A binder for this site on a DUF2634 domain-containing protein from Myxococcota had to cover nonpolar side chains, including leucines, isoleucines and a loop tryptophan, that lay among acidic residues. Burying hydrocarbon generally helps proteins associate, but taking water away from a carboxylate is costly unless a polar partner replaces it. All structures and binding outcomes described here were computed, and none was measured in an experiment.

Target sequence: MSDSLGTDLKVEFFANGGADIAWGSGGPVTTTGLATLEQALILRLIISRGDLEELGHPRYGSQVKELIGEPLDRQNLELLRRYARQALKEDPRVEEVSSIVVRPRRSPPGVVELEATVVASTGDTLSLGVSVDLG

Starting design, a 90-residue minibinder: DDDDGTIKIKLPDDDNDDNDVLDFARAFASVLKKAKKKKSVKVEIETNGTTFTFLIKNGKLIYAKLNGKPVGEEALLAFFFYYYRFFFRR

Co-folded model of the target and the binder:
Amino acid sequence: MSDSLGTDLKVEFFANGGADIAWGSGGPVTTTGLATLEQALILRLIISRGDLEELGHPRYGSQVKELIGEPLDRQNLELLRRYARQALKEDPRVEEVSSIVVRPRRSPPGVVELEATVVASTGDTLSLGVSVDLG
Amino acid sequence: DDDDGTIKIKLPDDDNDDNDVLDFARAFASVLKKAKKKKSVKVEIETNGTTFTFLIKNGKLIYAKLNGKPVGEEALLAFFFYYYRFFFRR
């Protein structure tokens, strides 16, 4: 029985902010279901809008990294939350963004932990976390 | 036009797994560069018993398949973005 949230190649995310496809002994591996949506939402947060323009997807991604170098005050954390919500809502498999919580990290400074909870088109609730280096 | 050919690329498969990802990235980048000159391009990339099939129209990835089964395009787009910068911005 196929999963209505889709199947994609599995991505490994690295602490330095990079990403790569997961490559098993028999070649690339896949992910399906909620894991596929979780991965896609993380990608939308870490890819800057405009970066995929040459690949035909100029609006894919977020404005989160426009806050690099800005003070992490209340106003900018609220803007960060807004940018994240906008990016997550662009995914057609997202019915609702229930919450977004941002927590500045004490060490290292400039890093913000972002946690989001969404309701998928299937009715399932999904929580995801991303670290964003804005320093 | 009615391009009868599918671009077929067979990658080396007797090395370790770490090089397979880079070889795939090079092949995919090469295909996308060629596809910008064509209205429609179908591509097969084969590596170590795995076959990727792509349809690219007007520079946009329309579908991808892994061993004949459809897969989403988002992981490939993110992956290629990283390697596109490596191959075309250096």
């Amino acid at each position: 029985m196929s999963d209505s949230l889709g199947t994609d190649l599995k991505v490994e995310f690295f602490a330095n902010g990079g990403a790569d496809i997961a490559w098993g002994s028999g070649g690339p591996v896949t992910t399906t279901g909620l894991a596929t949506l979780e991965q896609a939402l993380i990608l939308r947060l870490i890819i800057s809008r405009g970066d995929l323009e040459e690949l035909g997807h100029p609006r894919y991604g977020s404005q989160v990294k426009e806050l690099i170098g800005e003070p992490l005050d209340r106003q900018n954390l609220e803007l960060l939350r807004r940018y994240a919500r906008q990016a997550l809502k662009e995914d057609p498999r997202v019915e609702e963004v229930s919450s977004i919580v941002v927590r500045p990290r004490r060490s290292p400074p400039g890093v913000v932990e972002l946690e989001a909870t969404v309701v998928a088109s299937t009715g399932d609730t999904l929580s995801l976390g991303v670290s964003v280096d804005l320093g | 036009d009615d391009d009868d050919g599918t671009i077929k690329i067979k990658l080396p498969d007797d090395d370790n797994d770490d090089n397979d990802v880079l070889d795939f990235a090079r092949a995919f980048a090469s295909v996308l560069k060629k596809a910008k000159k064509k209205k429609s391009v179908k591509v097969e990339i084969e590596t170590n018993g795995t076959t990727f099939t792509f349809l690219i129209k007007n520079g946009k990835l329309i579908y991808a398949k892994l061993n004949g089964k459809p897969v989403g395009e988002e992981a490939l787009l993110a992956f290629f973005f990283y390697y596109y910068r490596f191959f075309f911005r250096r």

At the start, the binder's first helix and two of its strands gathered around target Trp23, while its second helix ran across the site from target Leu9 to Leu55. Each variant was made from the running best and compared with it.

## Variant 1: Val71Ile

Val71Ile improved predicted binding and was carried forward. In the loop before the binder's second helix, valine had only grazed target Thr7, Asp8 and Thr30. Isoleucine packed against target Leu9, suggesting that one extra carbon brought a nonpolar partner within reach.

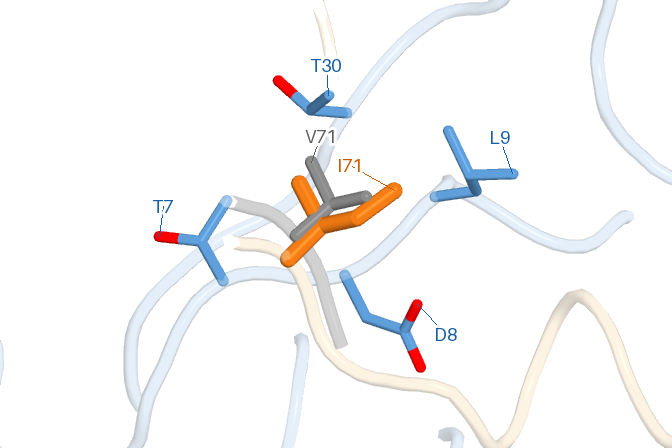
Val71Ile is shown with the old side chain in gray, the new one in orange, and target Thr7, Asp8, Leu9 and Thr30 in blue. Only one of the repeated predictions is pictured each time, with dashes for its possible hydrogen bonds; some don't hold up in repeat predictions, and the text doesn't count them.

## Variant 2: Leu77Phe/Phe81Leu

With Leu77Phe/Phe81Leu, both in the second helix, the modelled interface improved, and the pair was kept. Binder Phe77 retained the leucine's contacts with target Leu55 and His57 and added Leu52 and Tyr60. Binder Leu81 still met target Asp51 and Leu52 and also reached Ile47. Elsewhere, the backbone of binder Leu61 gained hydrogen bonds to target Leu55 and His57, although binder Glu74 lost its salt bridge to target Arg44. Relocating the ring may have fitted the helix better to the surface, but neither mutation was tested alone.

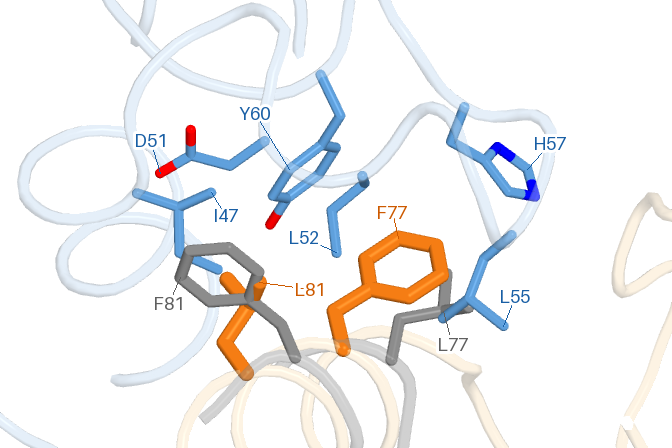
Leu77Phe/Phe81Leu is shown with target Ile47, Asp51, Leu52, Leu55, His57 and Tyr60.

## Variant 3: Ile71His

Ile71His made the design far less likely to bind, by the model, so isoleucine stayed. It had rested on target Thr7 and Leu9, whereas histidine lay against target Asp8. Binder Ala78 and Tyr82 also lost contact with target Ala19. Taken with the valine comparison, this suggested that the loop position needed a nonpolar side chain able to reach target Leu9.

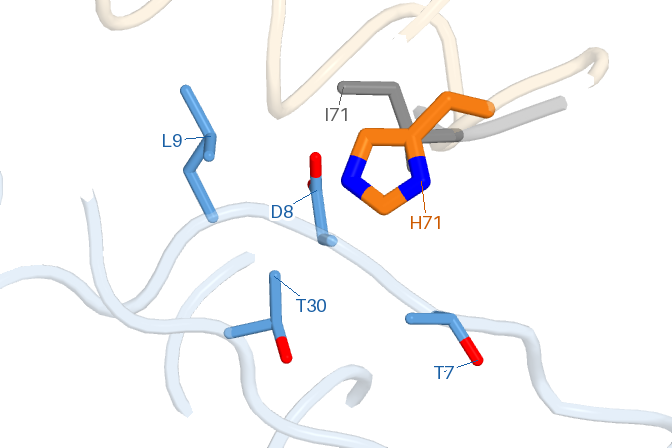
Ile71His appears beside target Thr7, Asp8, Leu9 and Thr30.

## Variant 4: Val21Arg/Ala75Gly/Phe79Met

Val21Arg/Ala75Gly/Phe79Met was computed to be favorable and became the running best. In the first helix, valine had touched only target Trp23. Arginine kept that contact, reached target Ile21 and formed a salt bridge with target Asp20. In the second helix, Gly75 gave up alanine's contact with target Leu9 but preserved the backbone hydrogen bond to Asp8, and binder Met79 met target Ile21 as phenylalanine had. Arginine's hydrocarbon stem and charged tip plausibly suited this mixed surface, though its share of the gain could not be separated.

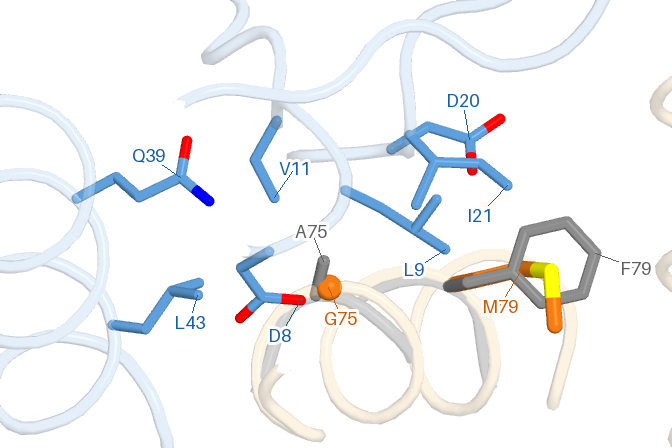
Ala75Gly/Phe79Met is shown with target residues including Asp8, Leu9, Asp20 and Ile21.

## Variant 5: Phe24Leu/Lys60Ile/Leu61Phe/Leu81Tyr

Phe24Leu/Lys60Ile/Leu61Phe/Leu81Tyr sharply reduced predicted binding and was discarded. In the binder's fourth strand, Ile60 lost lysine's packing against target Gly56 and His57, and Phe61 lacked the backbone hydrogen bonds to target Leu55 and His57. In the helices, binder Leu24 no longer reached target Ile21, and binder Tyr81 no longer met target Leu52. The salt bridge from binder Arg21 also disappeared. With losses so widespread, no single mutation could be blamed.

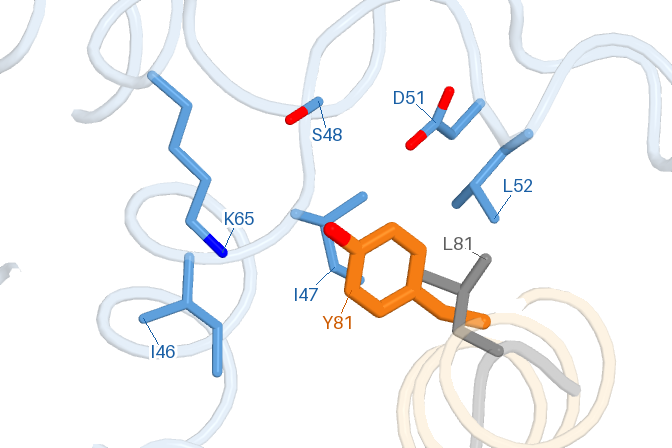
Leu81Tyr is drawn among target residues including Ile47, Asp51 and Leu52.

## Variant 6: Lys36Arg

Lys36Arg left predicted binding essentially unchanged and was not adopted. At this first-helix position, both side chains merely brushed target Glu54. Exchanging one positive group for another at the rim produced no salt bridge.

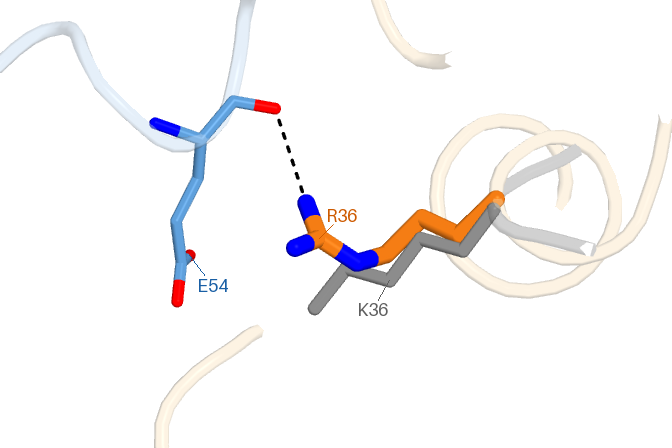
Lys36Arg is shown with target Glu54.

## Variant 7: Ala78Leu

Ala78Leu was computed to be unfavorable, and alanine remained. From the second helix, its methyl group already contacted target Val11, Ala19 and Leu43. Leucine added target Asp20 and Ile21, but binder Phe24, Phe28 and Tyr82 lost their respective contacts with target Ile21, Leu55 and Phe14. The larger side chain probably crowded a snug site, gaining contacts at the expense of other residues.

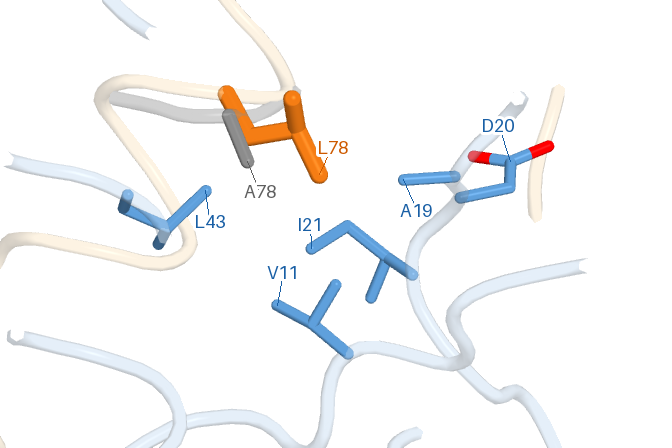
Ala78Leu appears with target Val11, Ala19, Asp20, Ile21 and Leu43.

## Variant 8: Phe80Tyr/Tyr82Arg

With Phe80Tyr/Tyr82Arg, the design was about as likely to bind as before, by the model, so the running best stood. In the second helix, Tyr80 kept phenylalanine's contact with target Leu55, added Leu52 and hydrogen-bonded to Glu54. Binder Arg82 formed a salt bridge with target Asp20 but lost tyrosine's contact with Ala19. Binder Ala78 also parted from target Ala19 and Leu43, so lost packing may have offset the new polar bonds.

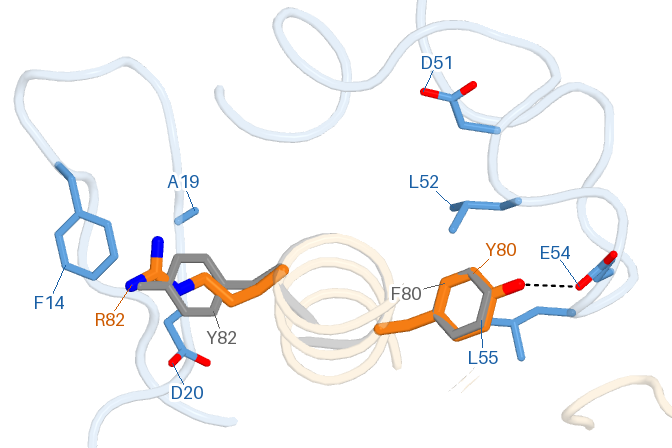
Phe80Tyr/Tyr82Arg is shown with target residues including Phe14, Asp20, Glu54 and Leu55.

## Variant 9: Tyr82Arg

Tyr82Arg alone was computed to be roughly neutral and was not kept. Arginine again preserved contact with target Phe14 and paired with Asp20, while target Ala19 lost contact with binder positions 78 and 82. A salt bridge must repay the cost of partly dehydrating both charges, which may explain why this one brought no net gain.

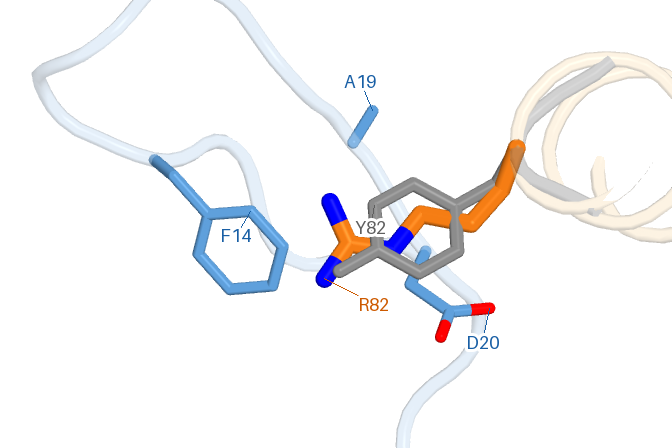
Tyr82Arg is drawn beside target Phe14, Ala19 and Asp20.

## Variant 10: Lys36Arg/Ala78Leu/Phe80Tyr

Under Lys36Arg/Ala78Leu/Phe80Tyr, the modelled interface deteriorated, and the set was dropped. Binder Tyr80 hydrogen-bonded to target Glu54, which binder Arg36 scarcely reached. Binder Leu78 added target Asp20 to alanine's contacts, but the packing lost with Ala78Leu alone was lost again, making crowding the likeliest explanation.

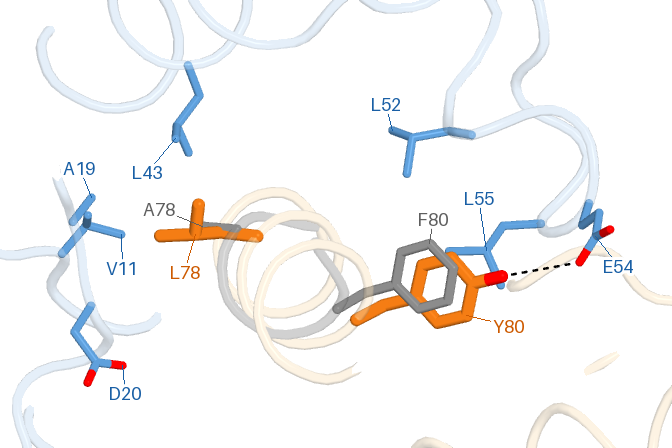
Ala78Leu/Phe80Tyr appears with target residues including Val11, Ala19, Leu43, Glu54 and Leu55.

## Variant 11: Asp17Pro/Lys38Tyr/Glu73Leu/Phe80Tyr

Asp17Pro/Lys38Tyr/Glu73Leu/Phe80Tyr was more likely to bind, by the model, and all four mutations were carried forward. Binder Pro17, in the first helix, lay against target Trp23 and Gly24 as aspartate had. Before and after mutation, binder loop position 38 had no lasting target contact, and position 73 in the second helix only skimmed target Asp8 and His57. Binder Tyr80 added packing with target Leu52 and the hydrogen bond to Glu54.

Tyr80 had not brought a gain in earlier combinations, so it could not simply take the credit. Removing two negative charges near an acidic target may have contributed, but the contacts did not settle the cause.

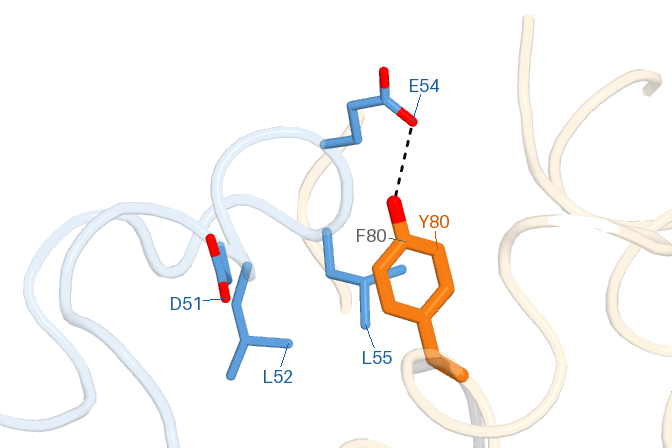
Phe80Tyr is shown with target Asp51, Leu52, Glu54 and Leu55.

## Variant 12: Gly59Met/Tyr84Arg

After Gly59Met/Tyr84Arg, predicted binding stayed about level, and neither mutation was retained. Methionine in the binder loop, like glycine, made only glancing contact with target Glu54, Leu55 and Gly56. In the second helix, Arg84 replaced a faint contact with target Glu54 by a hydrogen bond to the backbone of target Asp51, without evident benefit.

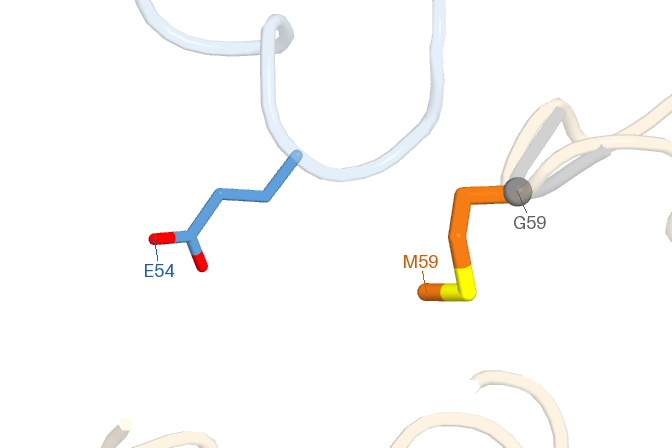
Gly59Met is drawn with target Glu54.

## Variant 13: Lys36Arg

Lys36Arg, now made in the updated running best, was again computed to be about neutral and was left out. Lysine had no persistent target contact here, and arginine only grazed target Glu54, consistent with a peripheral position.

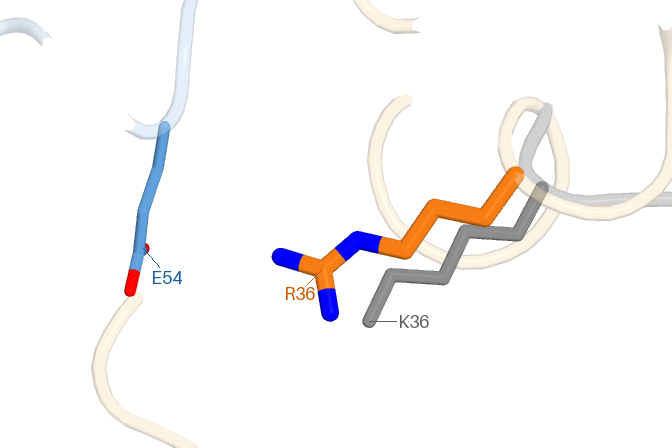
Lys36Arg appears alongside target Glu54.

## Variant 14: Lys65Ser/Gly72Ala

With Lys65Ser/Gly72Ala, the modelled interface held steady, and the running best was not replaced. Position 65 in the binder's fourth strand had no lasting target contact with either side chain. In the loop, binder Ala72 preserved glycine's backbone hydrogen bond to target Thr7 and added contact with Asp8. The methyl group seemed tolerated, perhaps because that bond needed only main-chain atoms.

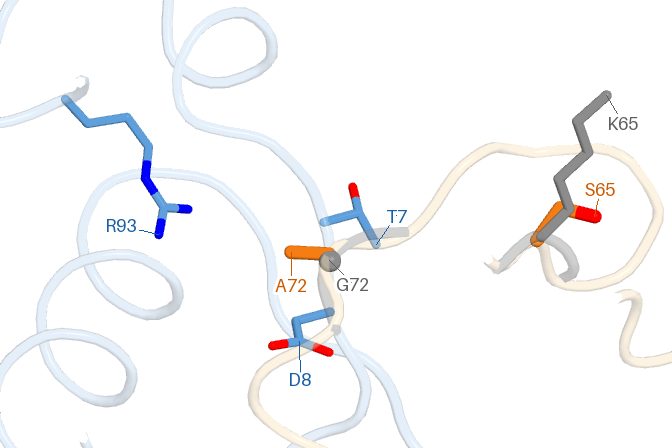
Lys65Ser/Gly72Ala is shown with target Thr7, Asp8 and Arg93.

## Variant 15: Ala78Leu

Ala78Leu reduced predicted binding in this background too, so alanine was retained. Leucine again extended to target Asp20 and Ile21, while binder Phe24 lost target Ile21 and binder Tyr82 lost target Phe14. The recurring pattern strengthened the inference that space here was limited.

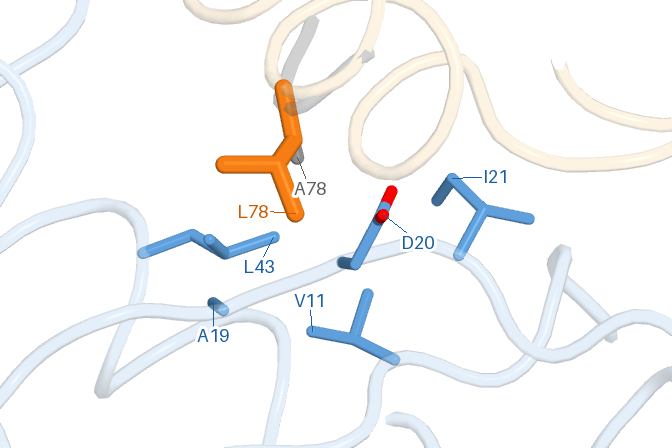
Ala78Leu is drawn among target Val11, Ala19, Asp20, Ile21 and Leu43.

## Variant 16: Leu76Gln/Phe77Ile/Tyr84Trp

Leu76Gln/Phe77Ile/Tyr84Trp, all in the second helix, was computed to be strongly unfavorable and was rejected. Polar Gln76 lost leucine's contact with target Leu9. Binder Ile77 gained target Ile47 but lost Leu55 and His57, while binder Trp84 settled against target Leu52 and Leu55, which tyrosine had not reached. The whole binder shifted on the target. Loss of central nonpolar packing may have allowed that movement, or the bulky tryptophan may have driven it.

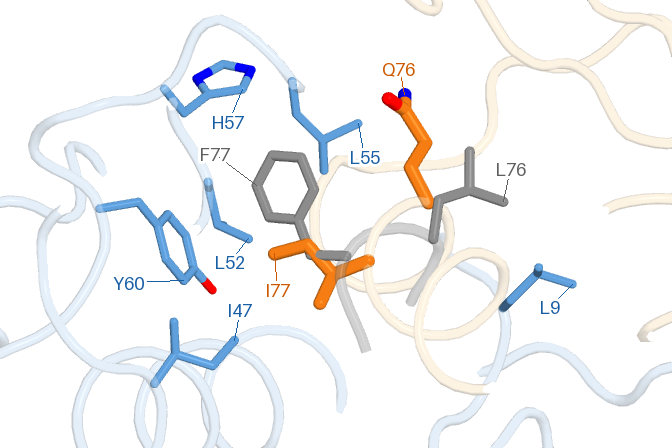
Leu76Gln/Phe77Ile appears with target Leu9, Ile47, Leu52, Leu55, His57 and Tyr60.

## The resulting design

Variant 11 was the overall best, with predicted binding far better than that of the start and a confidently modelled interface. It carried Asp17Pro/Val21Arg/Lys38Tyr/Val71Ile/Glu73Leu/Ala75Gly/Leu77Phe/Phe79Met/Phe80Tyr/Phe81Leu.

Final sequence: DDDDGTIKIKLPDDDNPDNDRLDFARAFASVLKKAKKYKSVKVEIETNGTTFTFLIKNGKLIYAKLNGKPIGLEGLFAMYLYYYRFFFRR

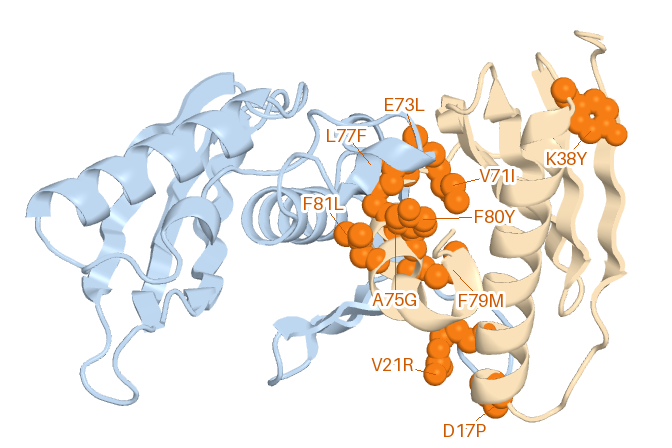
The whole final complex is shown with the target in pale blue, the binder in pale orange, and side chains that differ from the start as orange spheres.

The predictions favored a largely nonpolar face on the binder's second helix and the loop before it. This meant aliphatic Ile71 and Leu76 against target Leu9, an aromatic ring at binder position 77 among target Leu52, Leu55, His57 and Tyr60, and binder Leu81 against target Ile47 and Leu52. Binder position 78 did better with small alanine against target Val11, Ala19 and Leu43. Of these preferences, only those at 71 and 78 were isolated by single mutations.

Around that core, the favored design surrounded target Trp23 with binder Pro17, Arg21, Phe24 and Phe52. It met target Asp20 and Glu54 with binder Arg21 and Tyr80, side chains able both to pack and to make polar bonds, and it kept backbone hydrogen bonds from binder positions 61, 72 and 75. Further arginines at binder positions 36, 82 and 84 offered no predicted gain. The predictions argued against histidine at 71, leucine's bulk at 78, and combinations that stripped packing from 76 and 77 or broke the fourth strand's backbone bonds to the target.